Tuning a minibinder against a Nudix hydrolase domain

A tryptophan sits on a strand at the very beginning of our target, a Nudix hydrolase domain-containing protein from Bacillota. The starting minibinder, 63 residues long, pairs its own strand with that one and lays its second helix against a neighbouring target helix. All structures and binding effects here come from computer modelling, not from measurement.

Target sequence: MKFWLLNHEATIEDLNKFKFSNKKIGVIAHIENNNGEILLQQRGIKSRDENGLYEYIGGKVDPEDSSFKDAIIREIKEEAGSDLKLEVSDSKGIYHCCKNNVNWIFVIYIVKYIEGEIKIMEPDKCQGYKFCKIDDALNSELVTESCKFLIESIRDNILCM

Starting binder: GPHDGPPVFVEVDEDMPIAELEEQFRRGRELLADDPEAAREYDAKAERTVRFLRRYQRRKRAQ

A model of the two together, with the target as the first chain:
Amino acid sequence: MKFWLLNHEATIEDLNKFKFSNKKIGVIAHIENNNGEILLQQRGIKSRDENGLYEYIGGKVDPEDSSFKDAIIREIKEEAGSDLKLEVSDSKGIYHCCKNNVNWIFVIYIVKYIEGEIKIMEPDKCQGYKFCKIDDALNSELVTESCKFLIESIRDNILCM
Amino acid sequence: GPHDGPPVFVEVDEDMPIAELEEQFRRGRELLADDPEAAREYDAKAERTVRFLRRYQRRKRAQ
Repeated sequence: MKFWLLNHEATIEDLNKFKFSNKKIGVIAHIENNNGEILLQQRGIKSRDENGLYEYIGGKVDPEDSSFKDAIIREIKEEAGSDLKLEVSDSKGIYHCCKNNVNWIFVIYIVKYIEGEIKIMEPDKCQGYKFCKIDDALNSELVTESCKFLIESIRDNILCM
Repeated sequence: GPHDGPPVFVEVDEDMPIAELEEQFRRGRELLADDPEAAREYDAKAERTVRFLRRYQRRKRAQ
């Protein structure tokens, strides 16, 4: 697992500097409520993928997205509810992981949950949502190691805004 | 403005030697020689990042 620190909002030009084979570009969100709890999504249906693990909300950037920020807003609303009110910070963090010979490059957003009902909008991909205290998430065997790495880095102001 | 300066890219790998991370910060720091405020912010981030990676690697070994 790797990440990069920027001193500016992440751009497509920054991501294009990475010369990975089979590269895909995505967005992920570290979402906090007013109590400092983070929103985690339980992985969907497939048992062979060690399902039931919790991770960040995220997804692919679509050709129709006007920006990475628009992409993460769209992903959160599509997966967790169209009526959510969110505040999205500029991103300065880029995360790389390789899964099944695909090199994912994610732009990482810090998001403040303001209000709205969290809903399971895609029940074939998501089994549920949980607001977790950060320490509980870091000590849970049900949270992915990649997610824990990012949670800890954000808690320590490494992926800062 | 502070966002108009050159981009500072630092790579953090969960398994990288701490000395390699420190060297990356040292090289990136040289780009800020003429901007003392940006340099202080950069040094503070470098210190936090090294401390985070040391702690993460130590915890992972103890698992």

Each candidate carries script-chosen mutations to the binder and is compared with the current lead, initially the starting design.

1. Q: On the binder's strand, F9 rests against target W4 and L6. Just beyond it, E14 hydrogen-bonds to target M1 and touches F149. How would you describe the impact of F9M+E14S on binding? A: Positive, the model predicts, and this becomes the current lead. M9 keeps the old contacts and adds target F18, while S14 preserves the hydrogen bonds. Flexible methionine may fit this hydrophobic patch better, though either mutation could be responsible.

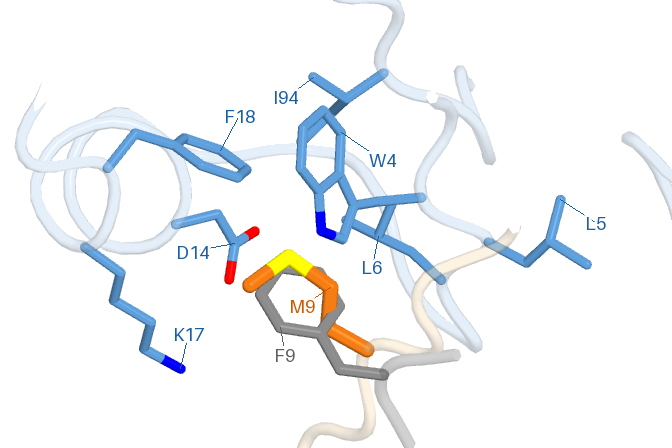
F9M near target W4, L6 and F18, with the old side chain gray, the new one orange and target residues blue. Each close-up shows one of several predicted models, with close polar atoms joined by dashes; the text counts only contacts that most of the models share.

2. Q: Binder D13, on the strand, only grazes target M1 and K2, and L32, in the first helix, brushes target N7. Is binding better after D13F+L32V, or not? A: Not. It's predicted to be worse. F13 leans on target K2, V32 has no lasting contact, and binder S14 loses a hydrogen bond to target M1. Removing a negative charge beside a lysine may be part of the cost.

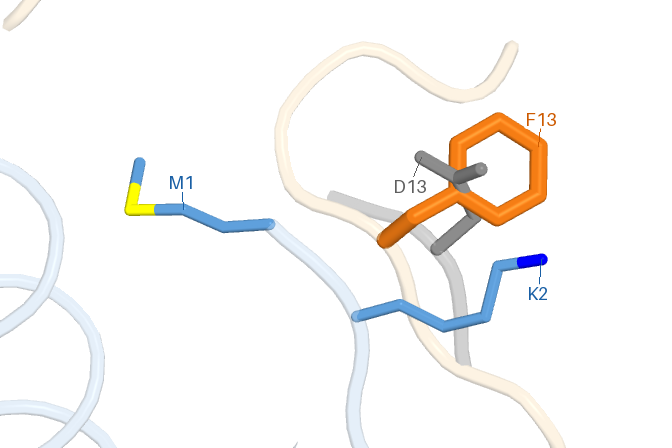
D13F beside target M1 and K2.

3. Q: Binder V10 makes a backbone hydrogen bond with target L5, while F52, in the second helix, nestles among target F149, E152, S153, D156 and I158. What does V10I+F52W do to affinity? A: Raises it, in the prediction, and both mutations join the lead. I10 keeps the backbone bond. W52 additionally reaches target F3 and hydrogen-bonds to D156. Tryptophan's broad ring and NH group plausibly suit a hydrophobic hollow with an acidic rim, although it isn't tested alone.

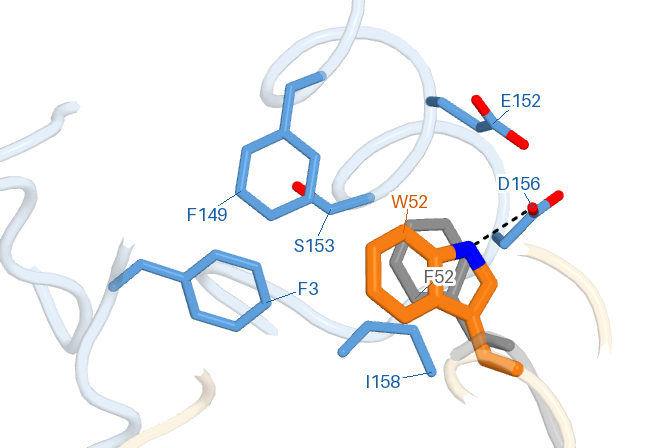
F52W among target F3, F149, E152, S153, D156 and I158.

4. Q: R27 and L31, in the binder's first helix, have no persistent contact with the target. How would you describe the impact of R27Q+L31I? A: Negligible, most likely, so the lead stays. Neither replacement engages the target, which fits the unchanged prediction.

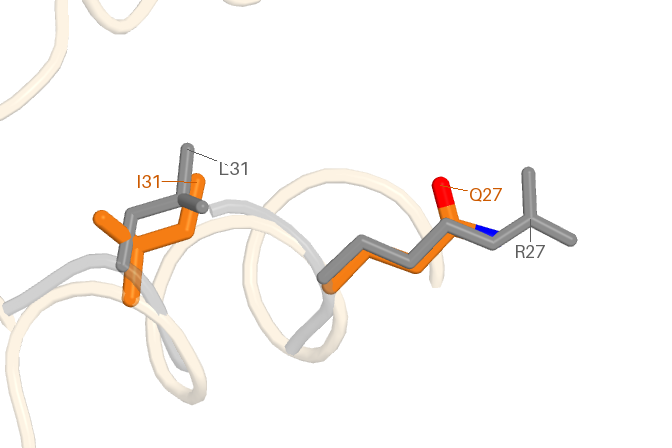
R27Q and L31I, with no target residue near enough to draw.

5. Q: Binder M9 lies against target W4, L6 and D14, and W52 occupies the hollow between target F3, F149 and I158. Is binding better after M9F+W52N, or not? A: No, it's computed to be far worse. F9 touches the same residues as methionine. N52 still hydrogen-bonds to target D156 and touches I158, but gives up F3, F149, E152 and S153. That suggests the hydrogen bond cannot stand in for the ring's bulk, though undoing F9M may also contribute.

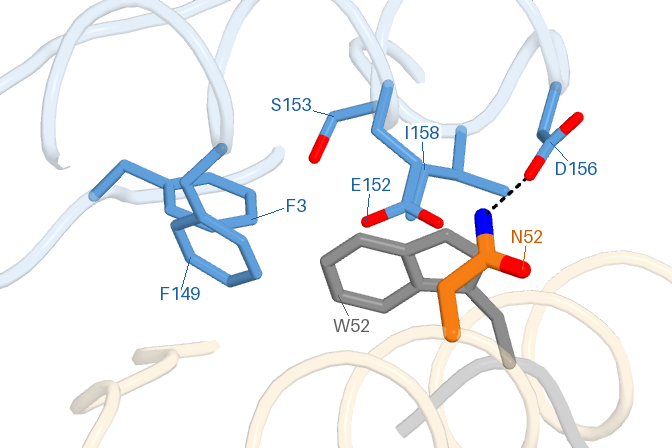
W52N with target F3, F149, D156 and I158 around it.

6. Q: Binder E11 lies across target K2 and W4, hydrogen-bonding to the latter, while W52 fills its hollow. What does E11D+W52K do to affinity? A: Lowers it sharply, by prediction. The model cannot place this binder with confidence, so there are no new contacts to read. Lysine might seem a match for target E152 and D156, but it probably makes a poor substitute for a large ring. The shorter D11 may share the blame.

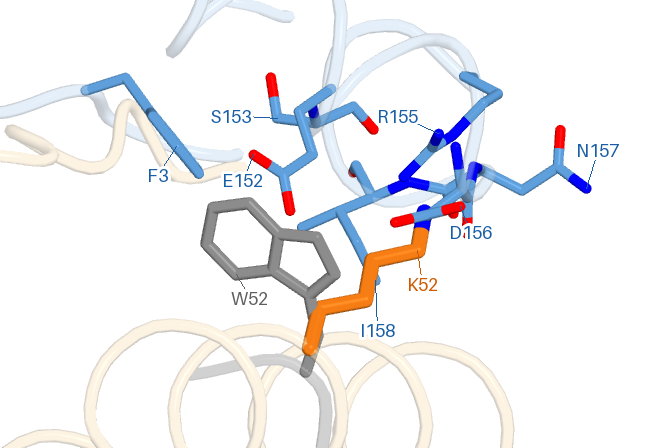
W52K laid onto the earlier design's pose, near target F3, E152, D156 and I158.

7. Q: Binder S14 hydrogen-bonds to target M1 and touches F149, and R48, in the second helix, rests on target I158. How would you describe the impact of S14I+R48I? A: Negligible, according to the model, and neither is kept. I14 retains the backbone pairing and trades the other hydrogen bond for packing against target M1. I48 only skims target D156 and I158. Small gains and losses may cancel.

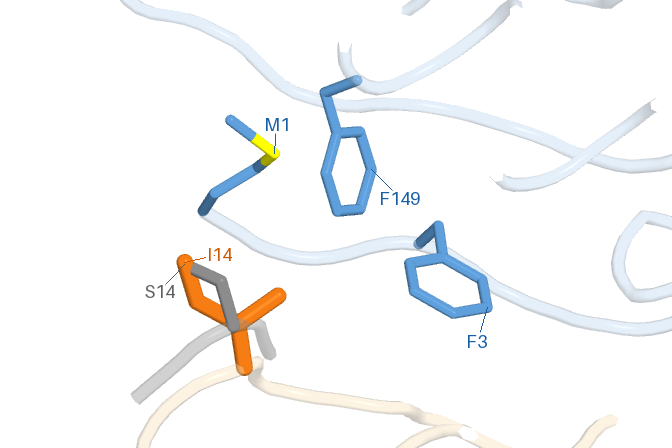
S14I next to target M1, F3 and F149.

8. Q: Binder V8, in the loop before the strand, holds target N7 through backbone hydrogen bonds, and E11 hydrogen-bonds to target W4. Is binding better after V8L+E11Y, or not? A: Not. The prediction is worse. L8 keeps valine's contacts, while Y11 still covers target K2 and W4 but lacks the hydrogen bond. A bulky ring may sit less comfortably there, though the contacts don't settle the cause.

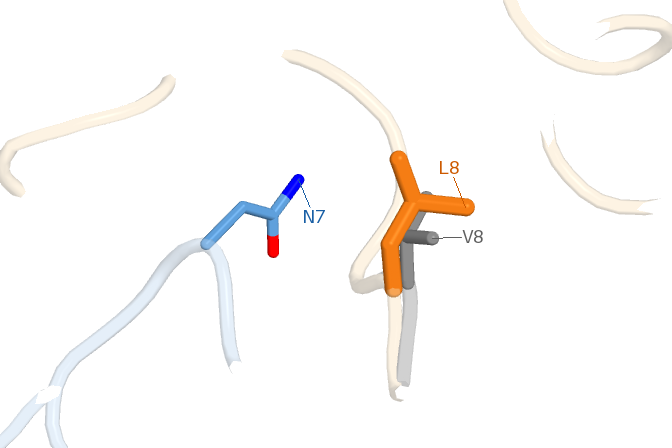
V8L beside target N7.

9. Q: Binder I10 pairs with the backbone of target L5, and D13 now forms a salt bridge with target K2. What does I10V+D13E do to affinity? A: Leaves it about unchanged in the model, so the lead stands. V10 keeps the pairing. E13 touches target K2 without the salt bridge, hinting that a nearby negative charge may be enough.

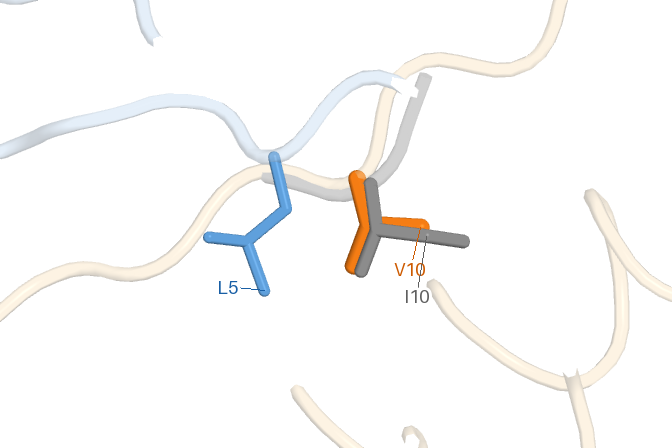
I10V alongside target L5.

10. Q: Binder I10 is backbone-bonded to target L5, and Y56, in the second helix, lies against target F149 and E152. How would you describe the impact of I10V+Y56V? A: Negative, most likely. V10 pairs as before, but V56 hardly reaches target E152 and leaves F149. Binder W52 also loses its contact with target E152 and its hydrogen bond to D156. Since I10V appears tolerated in the previous candidate, suspicion falls on losing the tyrosine, which may brace W52.

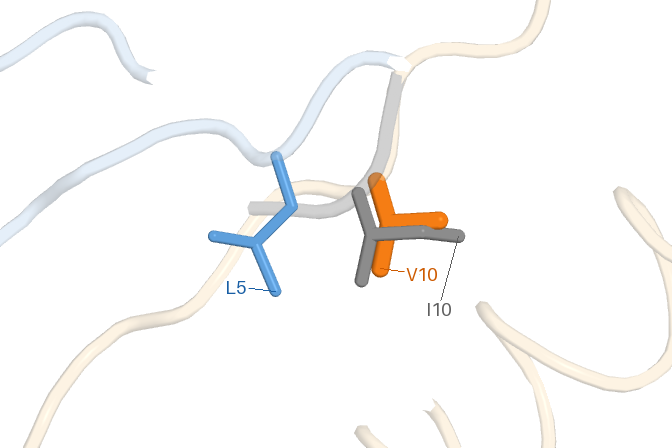
I10V shown with target L5.

11. Q: Binder E11 touches target K2 and hydrogen-bonds to W4, while K45, in the second helix, touches target I158 and bonds to its backbone. Is binding better after E11Q+K45R, or not? A: Not better; essentially unchanged in the prediction, and we keep the lead. Q11 stays against target W4 without the hydrogen bond, and R45 bonds to the backbone of target L6 instead. Neither original hydrogen bond looks indispensable.

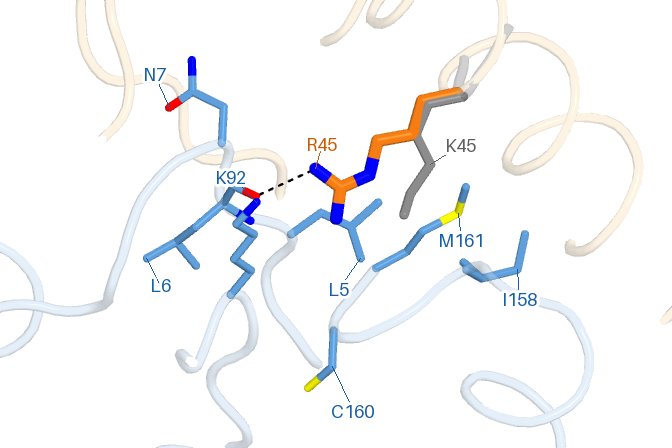
K45R near target L6, I158 and M161.

12. Q: Binder K45 has that bond to target I158, whereas R54, on the same helix, makes no regular contact. What does K45L+R54E do to affinity? A: Raises it, the model says, making this the current lead. L45 settles against target M161, and binder R48 gains contact with target N157. Leucine is a natural partner for methionine, which may explain the gain. E54 stays out of the interface, but the pair also makes the binder more negative, and that could matter too.

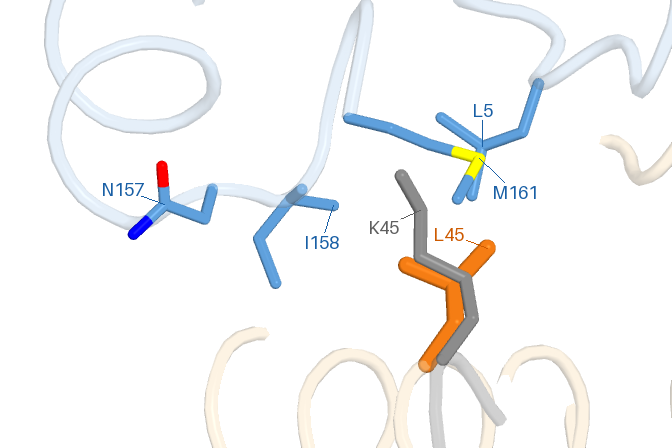
K45L near target L5, N157, I158 and M161.

13. Q: Binder M9 covers target W4 and L6, and I10 pairs with target L5. How would you describe the impact of M9L+I10R? A: Strongly negative, as modelled. The binder shifts: L9 now bonds to target L5 and leaves W4, R10 reaches target I158, and binder V8 loses its hold on target N7. Replacing a strand-favoring isoleucine with a long, charged side chain may upset the pairing, although the two mutations can't be separated.

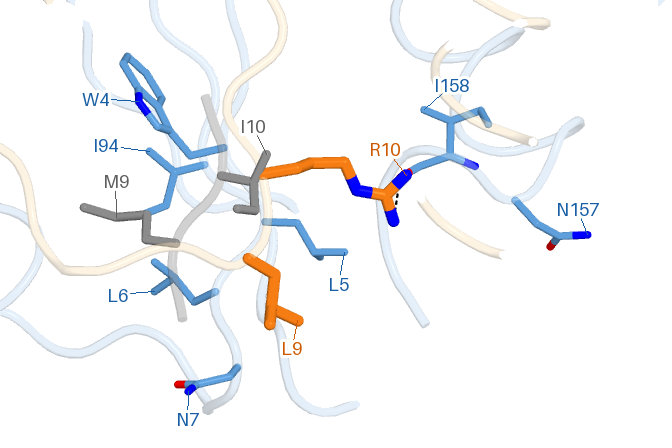
M9L and I10R near target W4, L5, L6, N7 and I158.

14. Q: Binder D13 is salt-bridged to target K2, and Y56 rests against target F149. Is binding better after D13V+Y56L, or not? A: Not. Expect it to be worse. V13 touches target K2 but offers no charge, L56 scarcely meets target F149, and binder W52 loses contact with target E152. Both changes echo earlier setbacks, so either the missing acid or the missing ring could be the reason.

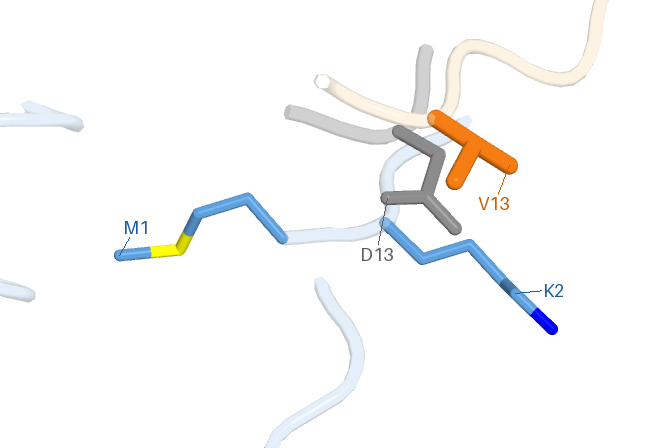
D13V beside target M1 and K2.

15. Q: Binder D13 pairs its charge with target K2, while R48 bonds to the backbone of target N157 and lies along I158. What does D13W+R48H do to affinity? A: Lowers it, by the model's estimate. W13 touches target K2 with no salt bridge, and binder S14 loses a hydrogen bond to target M1, as it does with D13F. H48 keeps target I158 but moves its bond to the D156 backbone. The lost acid is again a plausible cause.

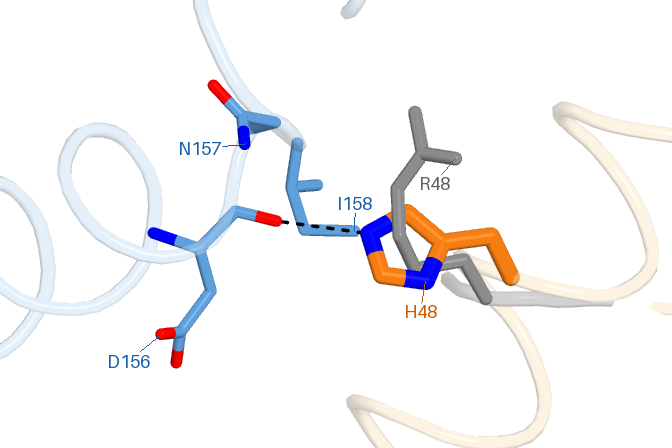
R48H beside target D156, N157 and I158.

16. Q: In the binder's opening loop, P2 has no stable contact and P7 just brushes target N7 and H8. How would you describe the impact of P2L+P7G? A: Negligible, most likely, and the lead is retained. L2 stays clear and G7 remains a glancing contact, so these prolines appear to contribute little.

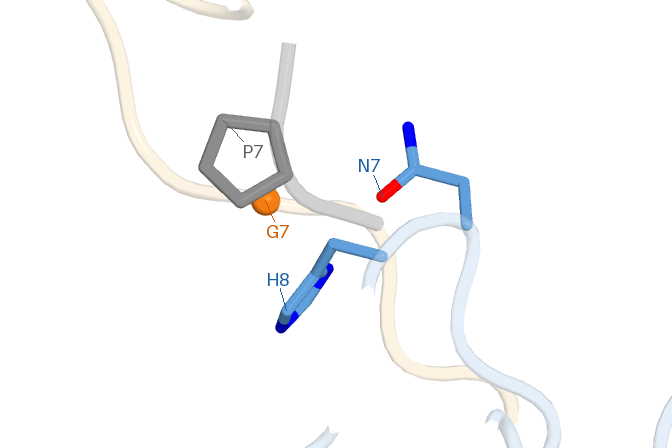
P7G near target N7 and H8.

17. Q: Binder D13 bridges to target K2, and L45 sits against target M161. Is binding better after D13N+L45F, or not? A: No, it's predicted to be much worse. N13, similar in shape but uncharged, nearly loses touch with target K2. F45 adds target L5, I158 and C160, while binder R48 stops resting against target N157. The lost charge, crowding by the ring, or both may outweigh the extra contacts.

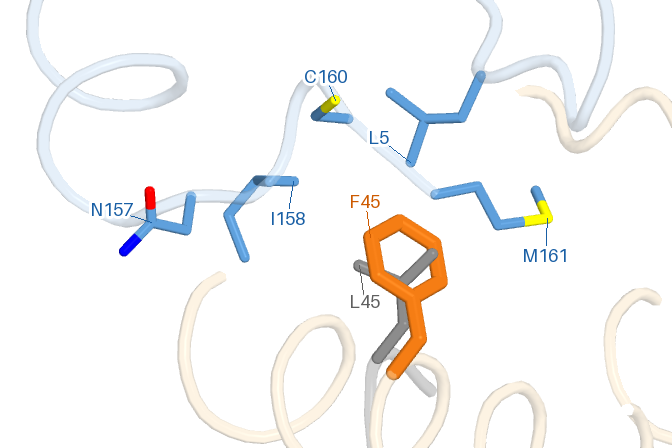
L45F among target L5, I158, C160 and M161.

18. Q: Binder V12 pairs with the backbone of target F3 and touches F3 and L5, while R48 lies along target N157 and I158. What does V12W+R48N do to affinity? A: Lowers it greatly, in the prediction. W12 extends to target F149 and I158, but binder W52 loses target F3 and binder D13 loses its salt bridge. N48 keeps only a bond to the target D156 backbone. The two tryptophans may compete for one space, though the shorter residue 48 could also hurt.

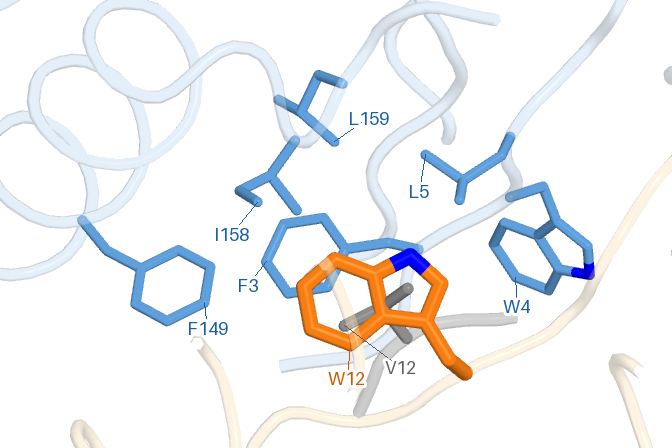
V12W among target F3, L5, F149 and I158.

The best design overall is candidate 12, which carries F9M+V10I+E14S+K45L+F52W+R54E. It is predicted to bind far better than the starting design, and the model is confident about its interface.

Final binder: GPHDGPPVMIEVDSDMPIAELEEQFRRGRELLADDPEAAREYDALAERTVRWLERYQRRKRAQ

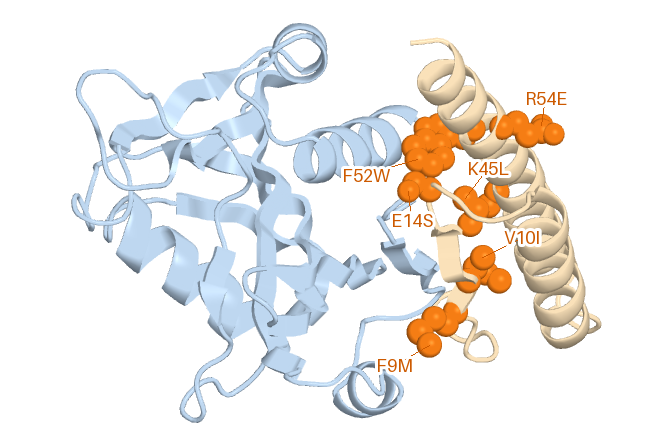
The final complex, with the target pale blue, the binder pale orange and side chains that differ from the start as orange spheres.

So what does this target want? The predictions favor a strand pairing in which binder positions 8, 10, 12 and 14 hydrogen-bond to the backbones of target N7, L5, F3 and M1. Along it, they favor methionine at 9 over target W4 and L6, isoleucine or valine at 10, and a compact valine at 12. Position 11 accepts glutamate or glutamine beside target W4. Position 13 seems to need an acid near target K2, since every candidate with an uncharged residue there fares worse, though always with a second mutation.

On the binder's second helix, the predictions favor tryptophan at 52 in the hollow lined by target F3, F149 and I158, tyrosine at 56 against target F149, and leucine at 45 against target M161. Binder R48 and T49 cover target I158, and R59 forms a salt bridge with target E152.

They argue against small polar or charged residues at 52, smaller aliphatic ones at 56, arginine at 10, and large rings at 12 or 45. Because the mutations come in pairs, each of these preferences is an inference.